Designing a nanobody against peptidyl-tRNA hydrolase

The target is a bacterial peptidyl-tRNA hydrolase: MKQVIVIRRDLKMRRGKEIAQGAHASMAALLQGATFEADGSVRVAVDPEARAWLQGAFTKIAVKVNSEEELLAVRDRAVAAGIPHALIQDAGRTEFHGVPTYTALAVGPASTERIDPVTGDLSLY

The starting nanobody, numbered sequentially along its chain, is: QVQLVESGGGSVQAGGSLRLSCAASGYPISYLTVAWFRQAPGKGDERVAVIEGYDGTTNYADSVKGRFTISQDNAKNTVYLQMNSLKPEDTALYYCASGLQFFGVVALYNWGQGTQVTVSS

Here is the predicted structure of the unmutated complex.
Amino acid sequence: MKQVIVIRRDLKMRRGKEIAQGAHASMAALLQGATFEADGSVRVAVDPEARAWLQGAFTKIAVKVNSEEELLAVRDRAVAAGIPHALIQDAGRTEFHGVPTYTALAVGPASTERIDPVTGDLSLY
Amino acid sequence: QVQLVESGGGSVQAGGSLRLSCAASGYPISYLTVAWFRQAPGKGDERVAVIEGYDGTTNYADSVKGRFTISQDNAKNTVYLQMNSLKPEDTALYYCASGLQFFGVVALYNWGQGTQVTVSS
């Protein structure tokens, strides 16, 4: 089981912002099943692969793309493969001149066999 | 898992109107951020309109502000895009997406297949 974090390296984000975008993507992918309870707790429904990932090595792989088109092509492959994902659009207030900008994508968590067709051709970050 | 199905696309003459629907299943739209996007040939994605299901707050791209209106019907679990004063430049595949908004960031998880809108001059 692994999760792959795809980062827009072409945006040349400062290191701290780039790390934050990856963190947004990784966390958001898990939180898509979240229920916010009245008692202040958060309950997250996970599929069997996500459960195995949480209880295993918790593996994350960082990879890069160099354009919005490449990022969206990876998103389209994840959609076609039926793999959970989270696409991060930053409001652009700090680094993108106020323009909402796609910055990162998390693919999975899922089995390596299911993820590799989606992200296996991408360069490690 | 949220599933999204668009409808209401078609062909219309410039100056006409269409209403697109984004029917959601699997989760209440009152807990979601829902956005309409469009993709024209040779162009990237444009986020046209966003609605926050929790409080009904909306946001629009400058290119459609004043002409398009996003709204929700929680009883039907459906988000609408009312498109008025249509121009040939509005020709695109329109699709909806759902996710969660955090301050400064939208995380998008689910995507519709899209409905084609064609505006003839």
């Amino acid at each position: 089981m692994k999760q792959v974090i795809v980062i827009r390296r072409d945006l040349k984000m400062r290191r701290g912002k780039e790390i934050a975008q990856g963190a947004h993507a990784s966390m958001a992918a898990l939180l898509q099943g979240a229920t916010f309870e009245a008692d202040g707790s958060v309950r997250v429904a996970v599929d069997p692969e996500a459960r195995a990932w949480l209880q295993g090595a918790f593996t994350k792989i960082a990879v890069k793309v160099n354009s919005e088109e490449e990022l969206l092509a990876v998103r389209d492959r994840a959609v076609a493969a039926g793999i959970p994902h989270a696409l991060i659009q930053d409001a652009g207030r700090t680094e993108f001149h106020g323009v909402p900008t796609y910055t990162a994508l998390a693919v999975g968590p899922a089995s390596t066999e299911r993820i590799d067709p989606v992200t296996g051709d991408l360069s490690l970050y | 898992q949220v599933q999204l199905v668009e409808s209401g696309g078609g062909s219309v003459q410039a100056g006409g109107s269409l209403r697109l629907s984004c029917a959601a299943s699997g989760y209440p739209i009152s807990y979601l951020t829902v956005a309409w996007f469009r993709q024209a040939p040779g162009k990237g994605d444009e986020r046209v309109a966003v609605i926050e299901g929790y409080d009904g707050t909306t946001n629009y791209a400058d290119s459609v502000k004043g002409r398009f209106t996003i709204s929700q019907d929680n009883a039907k679990n459906t988000v609408y895009l009312q498109m008025n004063s249509l121009k040939p430049e509005d020709t695109a595949l329109y699709y909806c997406a759902s996710g969660l908004q955090f301050f400064g960031v939208v995380a998008l998880y689910n995507w519709g297949q899209g409905t084609q809108v064609t505006v003839s001059s």

All structures and binding outcomes here are computed predictions, not measurements.

The first candidate carries V105L in the binder's CDR3 loop, and its predicted affinity falls. V105 rests against the target's H24 and I88, while the leucine version cannot be placed reliably. The site may prefer valine's branching close to the backbone. The starting design stays.

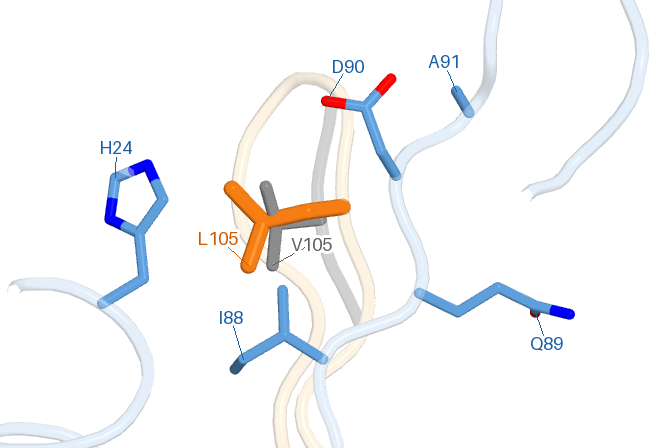
V105L near the target's H24 and I88, with the old side chain gray, the new one orange and target residues blue. Dashes in these pictures mark polar contacts in a single prediction; only those that persist from model to model count as bonds in the text.

Next come F103L and L108S in CDR3: predicted binding drops sharply. F103 has no consistent target contact, but L108 forms a backbone hydrogen bond with the target's L87. Serine could make that bond too, yet no reliable complex emerges. Both mutations are dropped.

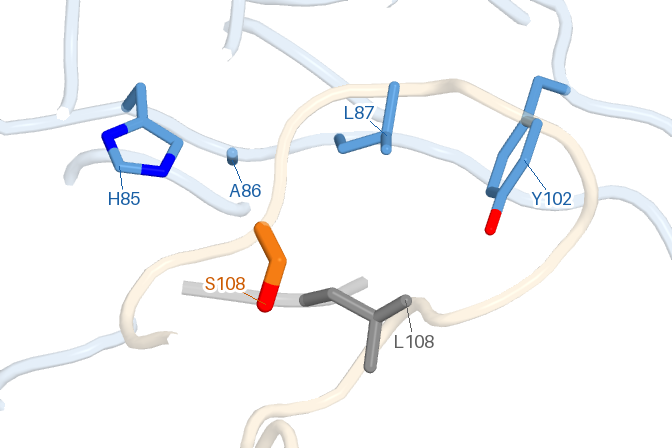
L108S overlaid on the earlier pose, near the target's L87 and Y102.

For Y109D, also in CDR3, the prediction is a large setback. The tyrosine lies against the target's A28, Q32 and A86 and hydrogen-bonds with A28 and H85. Aspartate leaves the pose uncertain, perhaps because a charge is costly to bury there, and is discarded.

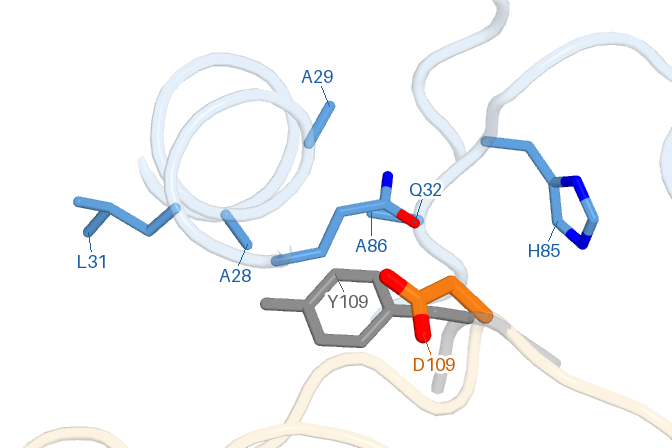
Y109D overlaid on the earlier pose, near the target's A28, Q32 and H85.

Y109S is likely to benefit binding relative to the starting design. Serine still touches the target's Q32 and hydrogen-bonds to the H85 backbone. The binder's Y27 now reaches the target's G33, and its L100 meets L31 and Q32, suggesting that a small, uncharged residue lets the loops settle closer. This becomes the best design so far.

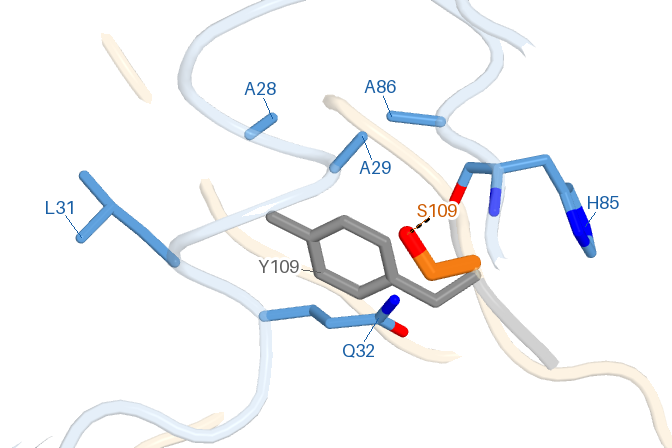
Y109S near the target's Q32 and H85.

With L108Q and S109N, predicted binding comes out much weaker. The old residues hydrogen-bond with the target's L87 and H85, while the variant has no dependable placement. Either mutation could be responsible, and neither is kept.

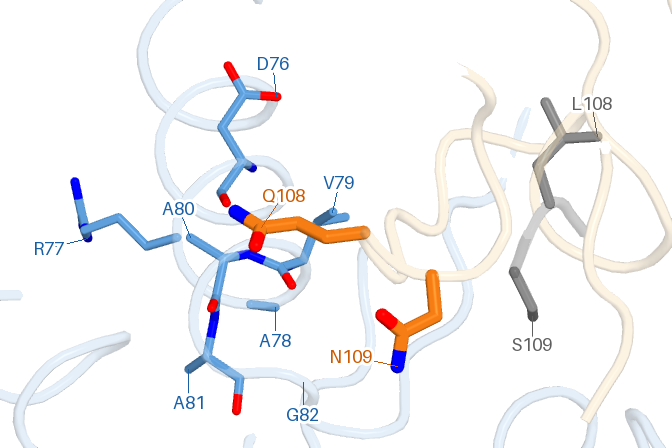
L108Q and S109N overlaid on the earlier pose, with target residues D76 to G82.

The next candidate combines L32Y in CDR1 with V106L in CDR3, and its predicted affinity rises. The binder's L32 has no stable contact, whereas tyrosine's longer reach and hydroxyl allow hydrogen bonds to the backbone of the target's Q32 and A34. Position 106 keeps its backbone bond to the target's Q89. The binder's Y31 gains contact with T35, though its Y27 lets go of G33 and A34. Both mutations carry forward.

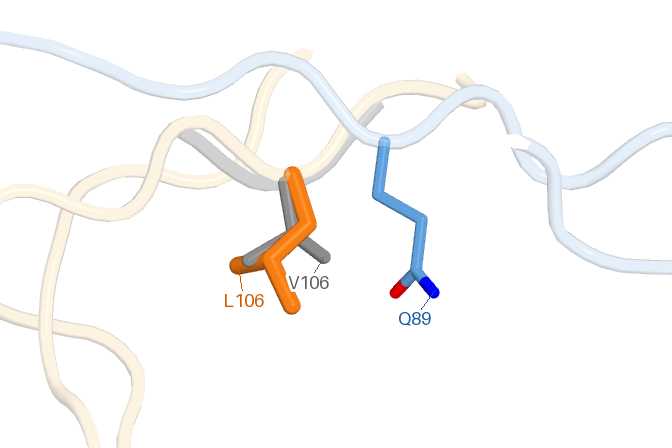
V106L beside the target's Q89.

On to Y31W, G104W and S109T: predicted binding goes down. W31 touches the target's T35 as tyrosine does, and W104 adds contact with A91 and R93. Threonine at 109, however, loses serine's hydrogen bonds with the target's H85, which may outweigh the added surface. All three are set aside.

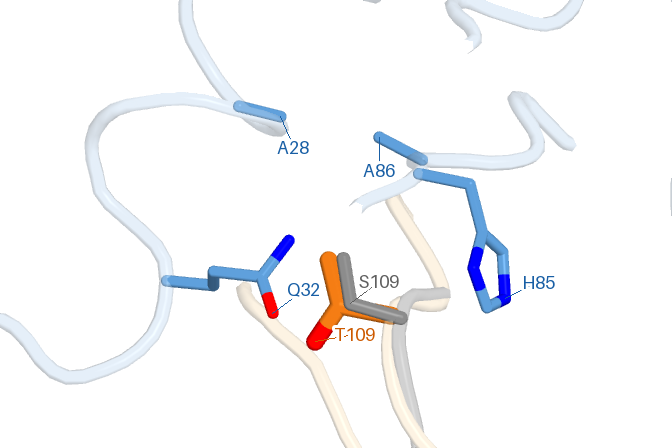
S109T near the target's Q32, H85 and A86.

L106R amounts to a major predicted setback. The backbone bond to the target's Q89 survives, but the binder's framework residue R47 no longer lies against Q89 and P100. A long, positive side chain may displace that other arginine. Leucine stays.

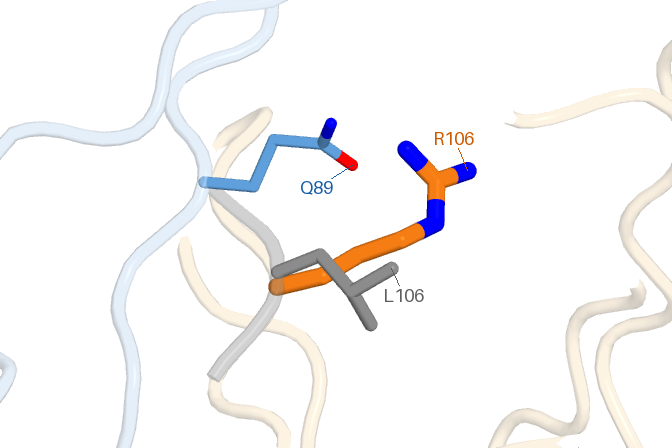
L106R beside the target's Q89.

G104A with S109N is likely detrimental to binding compared with the best design so far. Alanine keeps the backbone bond to the target's A91, and asparagine bonds to the A28 and H85 backbones. But the binder's Y31 and L100 lose the target's T35 and L31, hinting at a shifted fit. The pair is dropped.

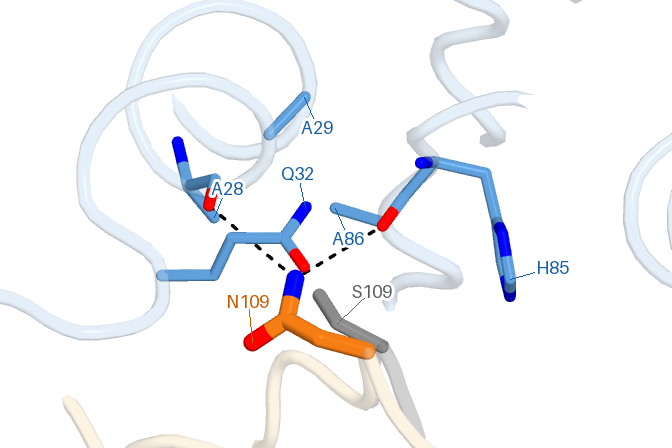
S109N near the target's A28, Q32 and H85.

With E52N in CDR2 and F103G in CDR3, predicted binding comes out stronger. Neither position consistently touches the target before or after, so contacts do not explain the gain. Glycine might let the loop bend more easily, but its effect cannot be separated from removing glutamate's charge. This is now the best design so far.

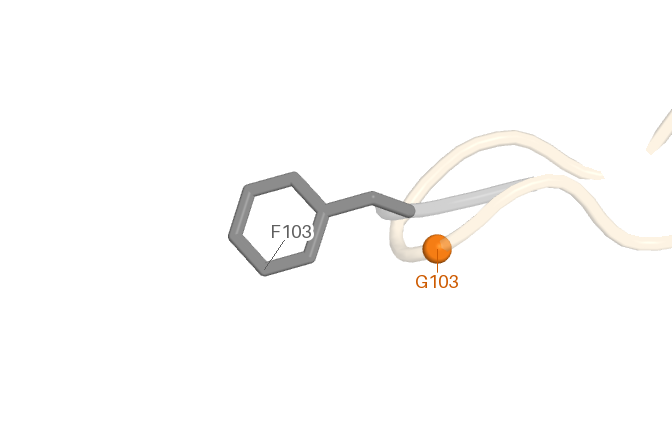
F103G, with no target residue close enough to draw.

L108M and N110H modify CDR3 next, and predicted affinity holds steady. Methionine, hydrophobic like leucine, preserves the backbone bond to the target's L87 and adds contact with Y102. Position 110 only grazes the target with either residue. Neither mutation is adopted.

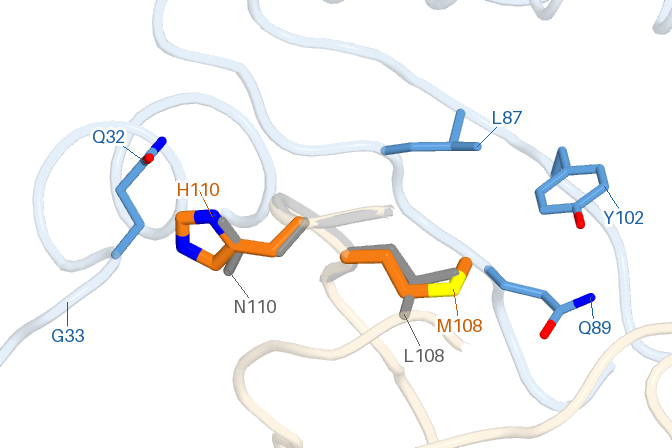
L108M and N110H near the target's Q32, L87 and Y102.

For N59I in CDR2 and L100P in CDR3, predicted binding declines. Isoleucine gives up a faint contact with the target's R93. Proline touches the target's A28 and Q32 in place of leucine's L31 and F36, and the binder's Y32 loses its bond to A34. Proline's rigid ring may reshape the loop. Both are left behind.

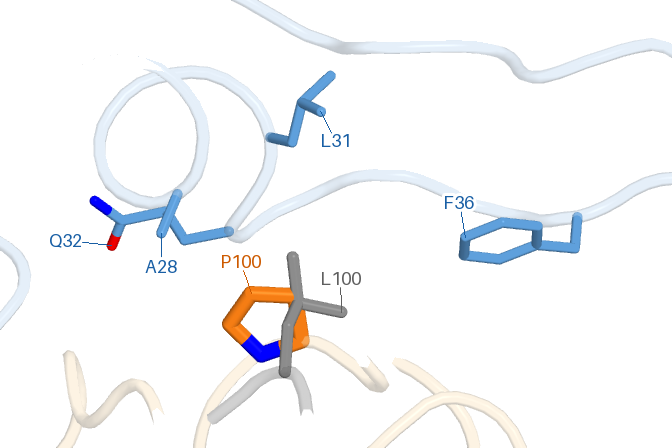
L100P among the target's A28, L31, Q32 and F36.

L106V is a neutral change in the prediction. Both hydrophobic residues keep the backbone bond to the target's Q89. This suggests that L32Y supplied the earlier gain when paired with V106L, although the binder has changed since. Leucine remains.

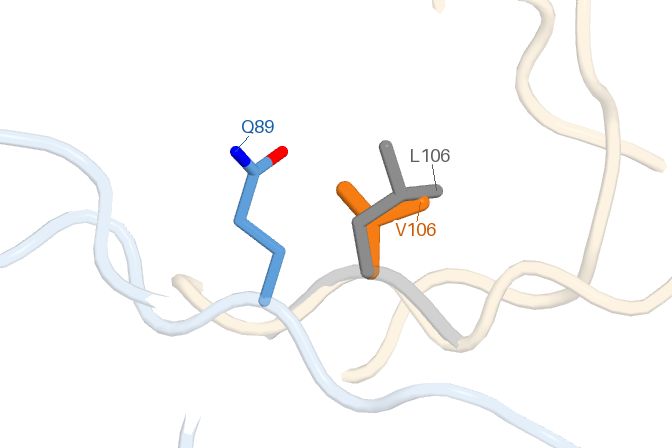
L106V beside the target's Q89.

Together, Y32S, F102W and V105I are likely beneficial for binding. The binder's F102 touches the target's A28, while tryptophan's broader ring spreads across helix residues H24, M27 and A28. Isoleucine, branched near the backbone like valine, keeps H24 and adds D90. Serine at 32 gives up the bond to the target's A34, but the binder's Y27 regains it, and S109 adds one to Q32. No single mutation can take the credit, and all three carry forward.

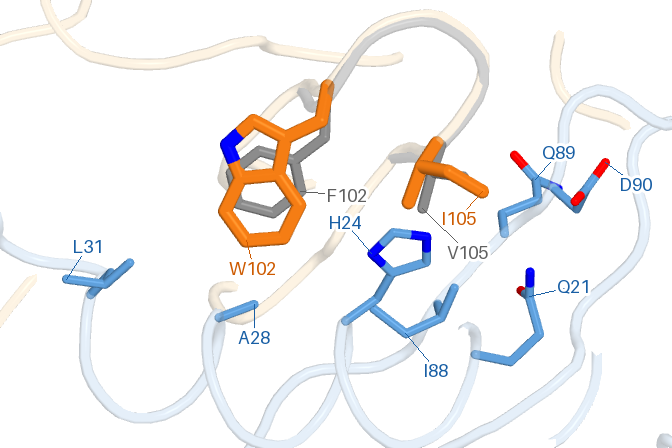
F102W and V105I near the target's H24, A28 and D90.

With G104Q, predicted binding about equals that of the best design so far. Glutamine keeps the backbone bond to the target's A91 and adds contact with A91 and R93. Meanwhile the binder's D45 approaches the target's similarly charged E68, possibly offsetting any gain. Glycine stays.

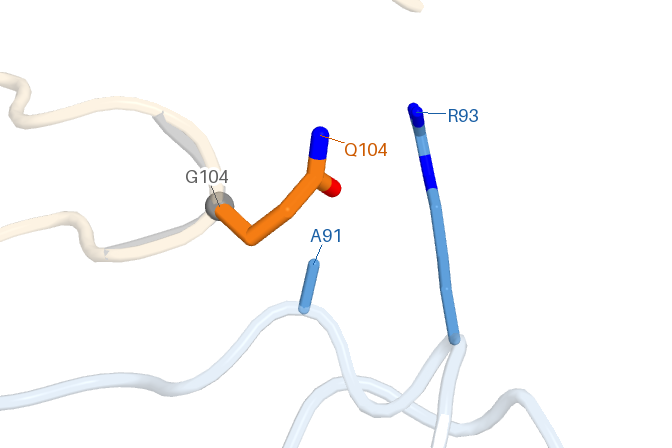
G104Q beside the target's A91 and R93.

G104R and L106Q are introduced together, and predicted affinity falls steeply. Their backbone bonds to the target's A91 and Q89 persist, but the binder's R47 loses P100 and its S109 loses the bond to Q32. A polar residue at 106 may again disturb R47, though arginine at 104 could also contribute. Neither is kept.

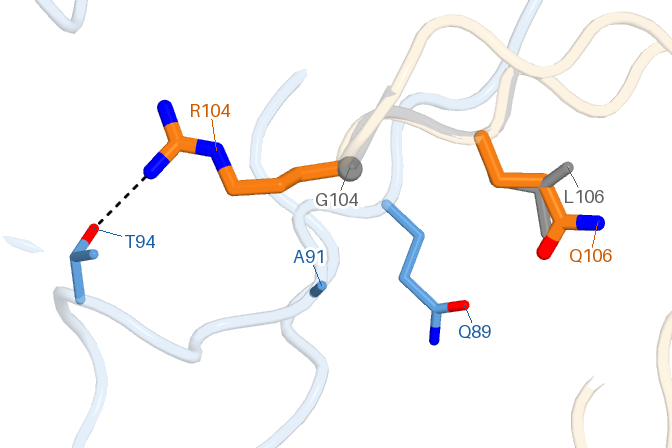
G104R and L106Q near the target's Q89, A91 and T94.

With W102L, G104F and S109L in place, predicted binding goes far down. Leucine at 102 loses tryptophan's hold on the target's H24, M27 and A28, and leucine at 109 has no hydroxyl to bond with Q32 or H85. F104 reaches the target's R93, but the binder's Y27 and R47 both shed contacts. The candidate is discarded.

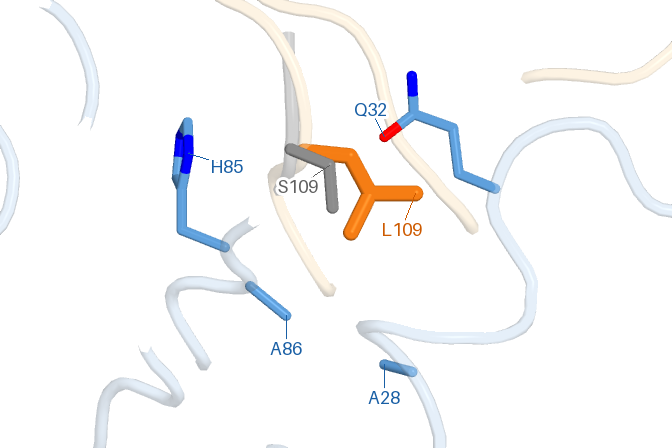
S109L near the target's Q32, H85 and A86.

The best design overall carries L32S, E52N, F102W, F103G, V105I, V106L and Y109S. It is predicted to bind far better than the start, with a confidently modelled interface.

Its sequence is: QVQLVESGGGSVQAGGSLRLSCAASGYPISYSTVAWFRQAPGKGDERVAVINGYDGTTNYADSVKGRFTISQDNAKNTVYLQMNSLKPEDTALYYCASGLQWGGILALSNWGQGTQVTVSS

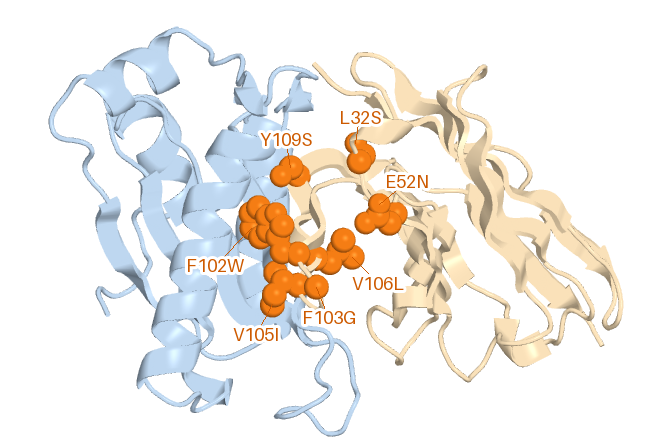
The final complex, with the target pale blue, the binder pale orange and side chains that differ from the start as orange spheres.

The predictions favor a CDR3 that runs alongside the target's strand, with binder positions 104, 106 and 108 making backbone hydrogen bonds to A91, Q89 and L87. Side chains still matter there: glycine suffices at 104, leucine or valine suits 106, and leucine or methionine appears to suit 108.

Against the target's helix, the favored design has a broad aromatic at 102, leucine at 100, isoleucine at 105 and a small serine at 109 that bonds with Q32 and H85. Around this core, the binder's Y27 and Y31 meet the target's G33 to T35 stretch, R47 holds Q89 and P100, and W111 covers R75, V79 and L87.

The predictions argue against leucine at 105, arginine at 106 and aspartate at 109. Other polar residues at 106 or 108, proline at 100, leucine at 102 and replacements for S109 also look risky, although these appear only in combinations.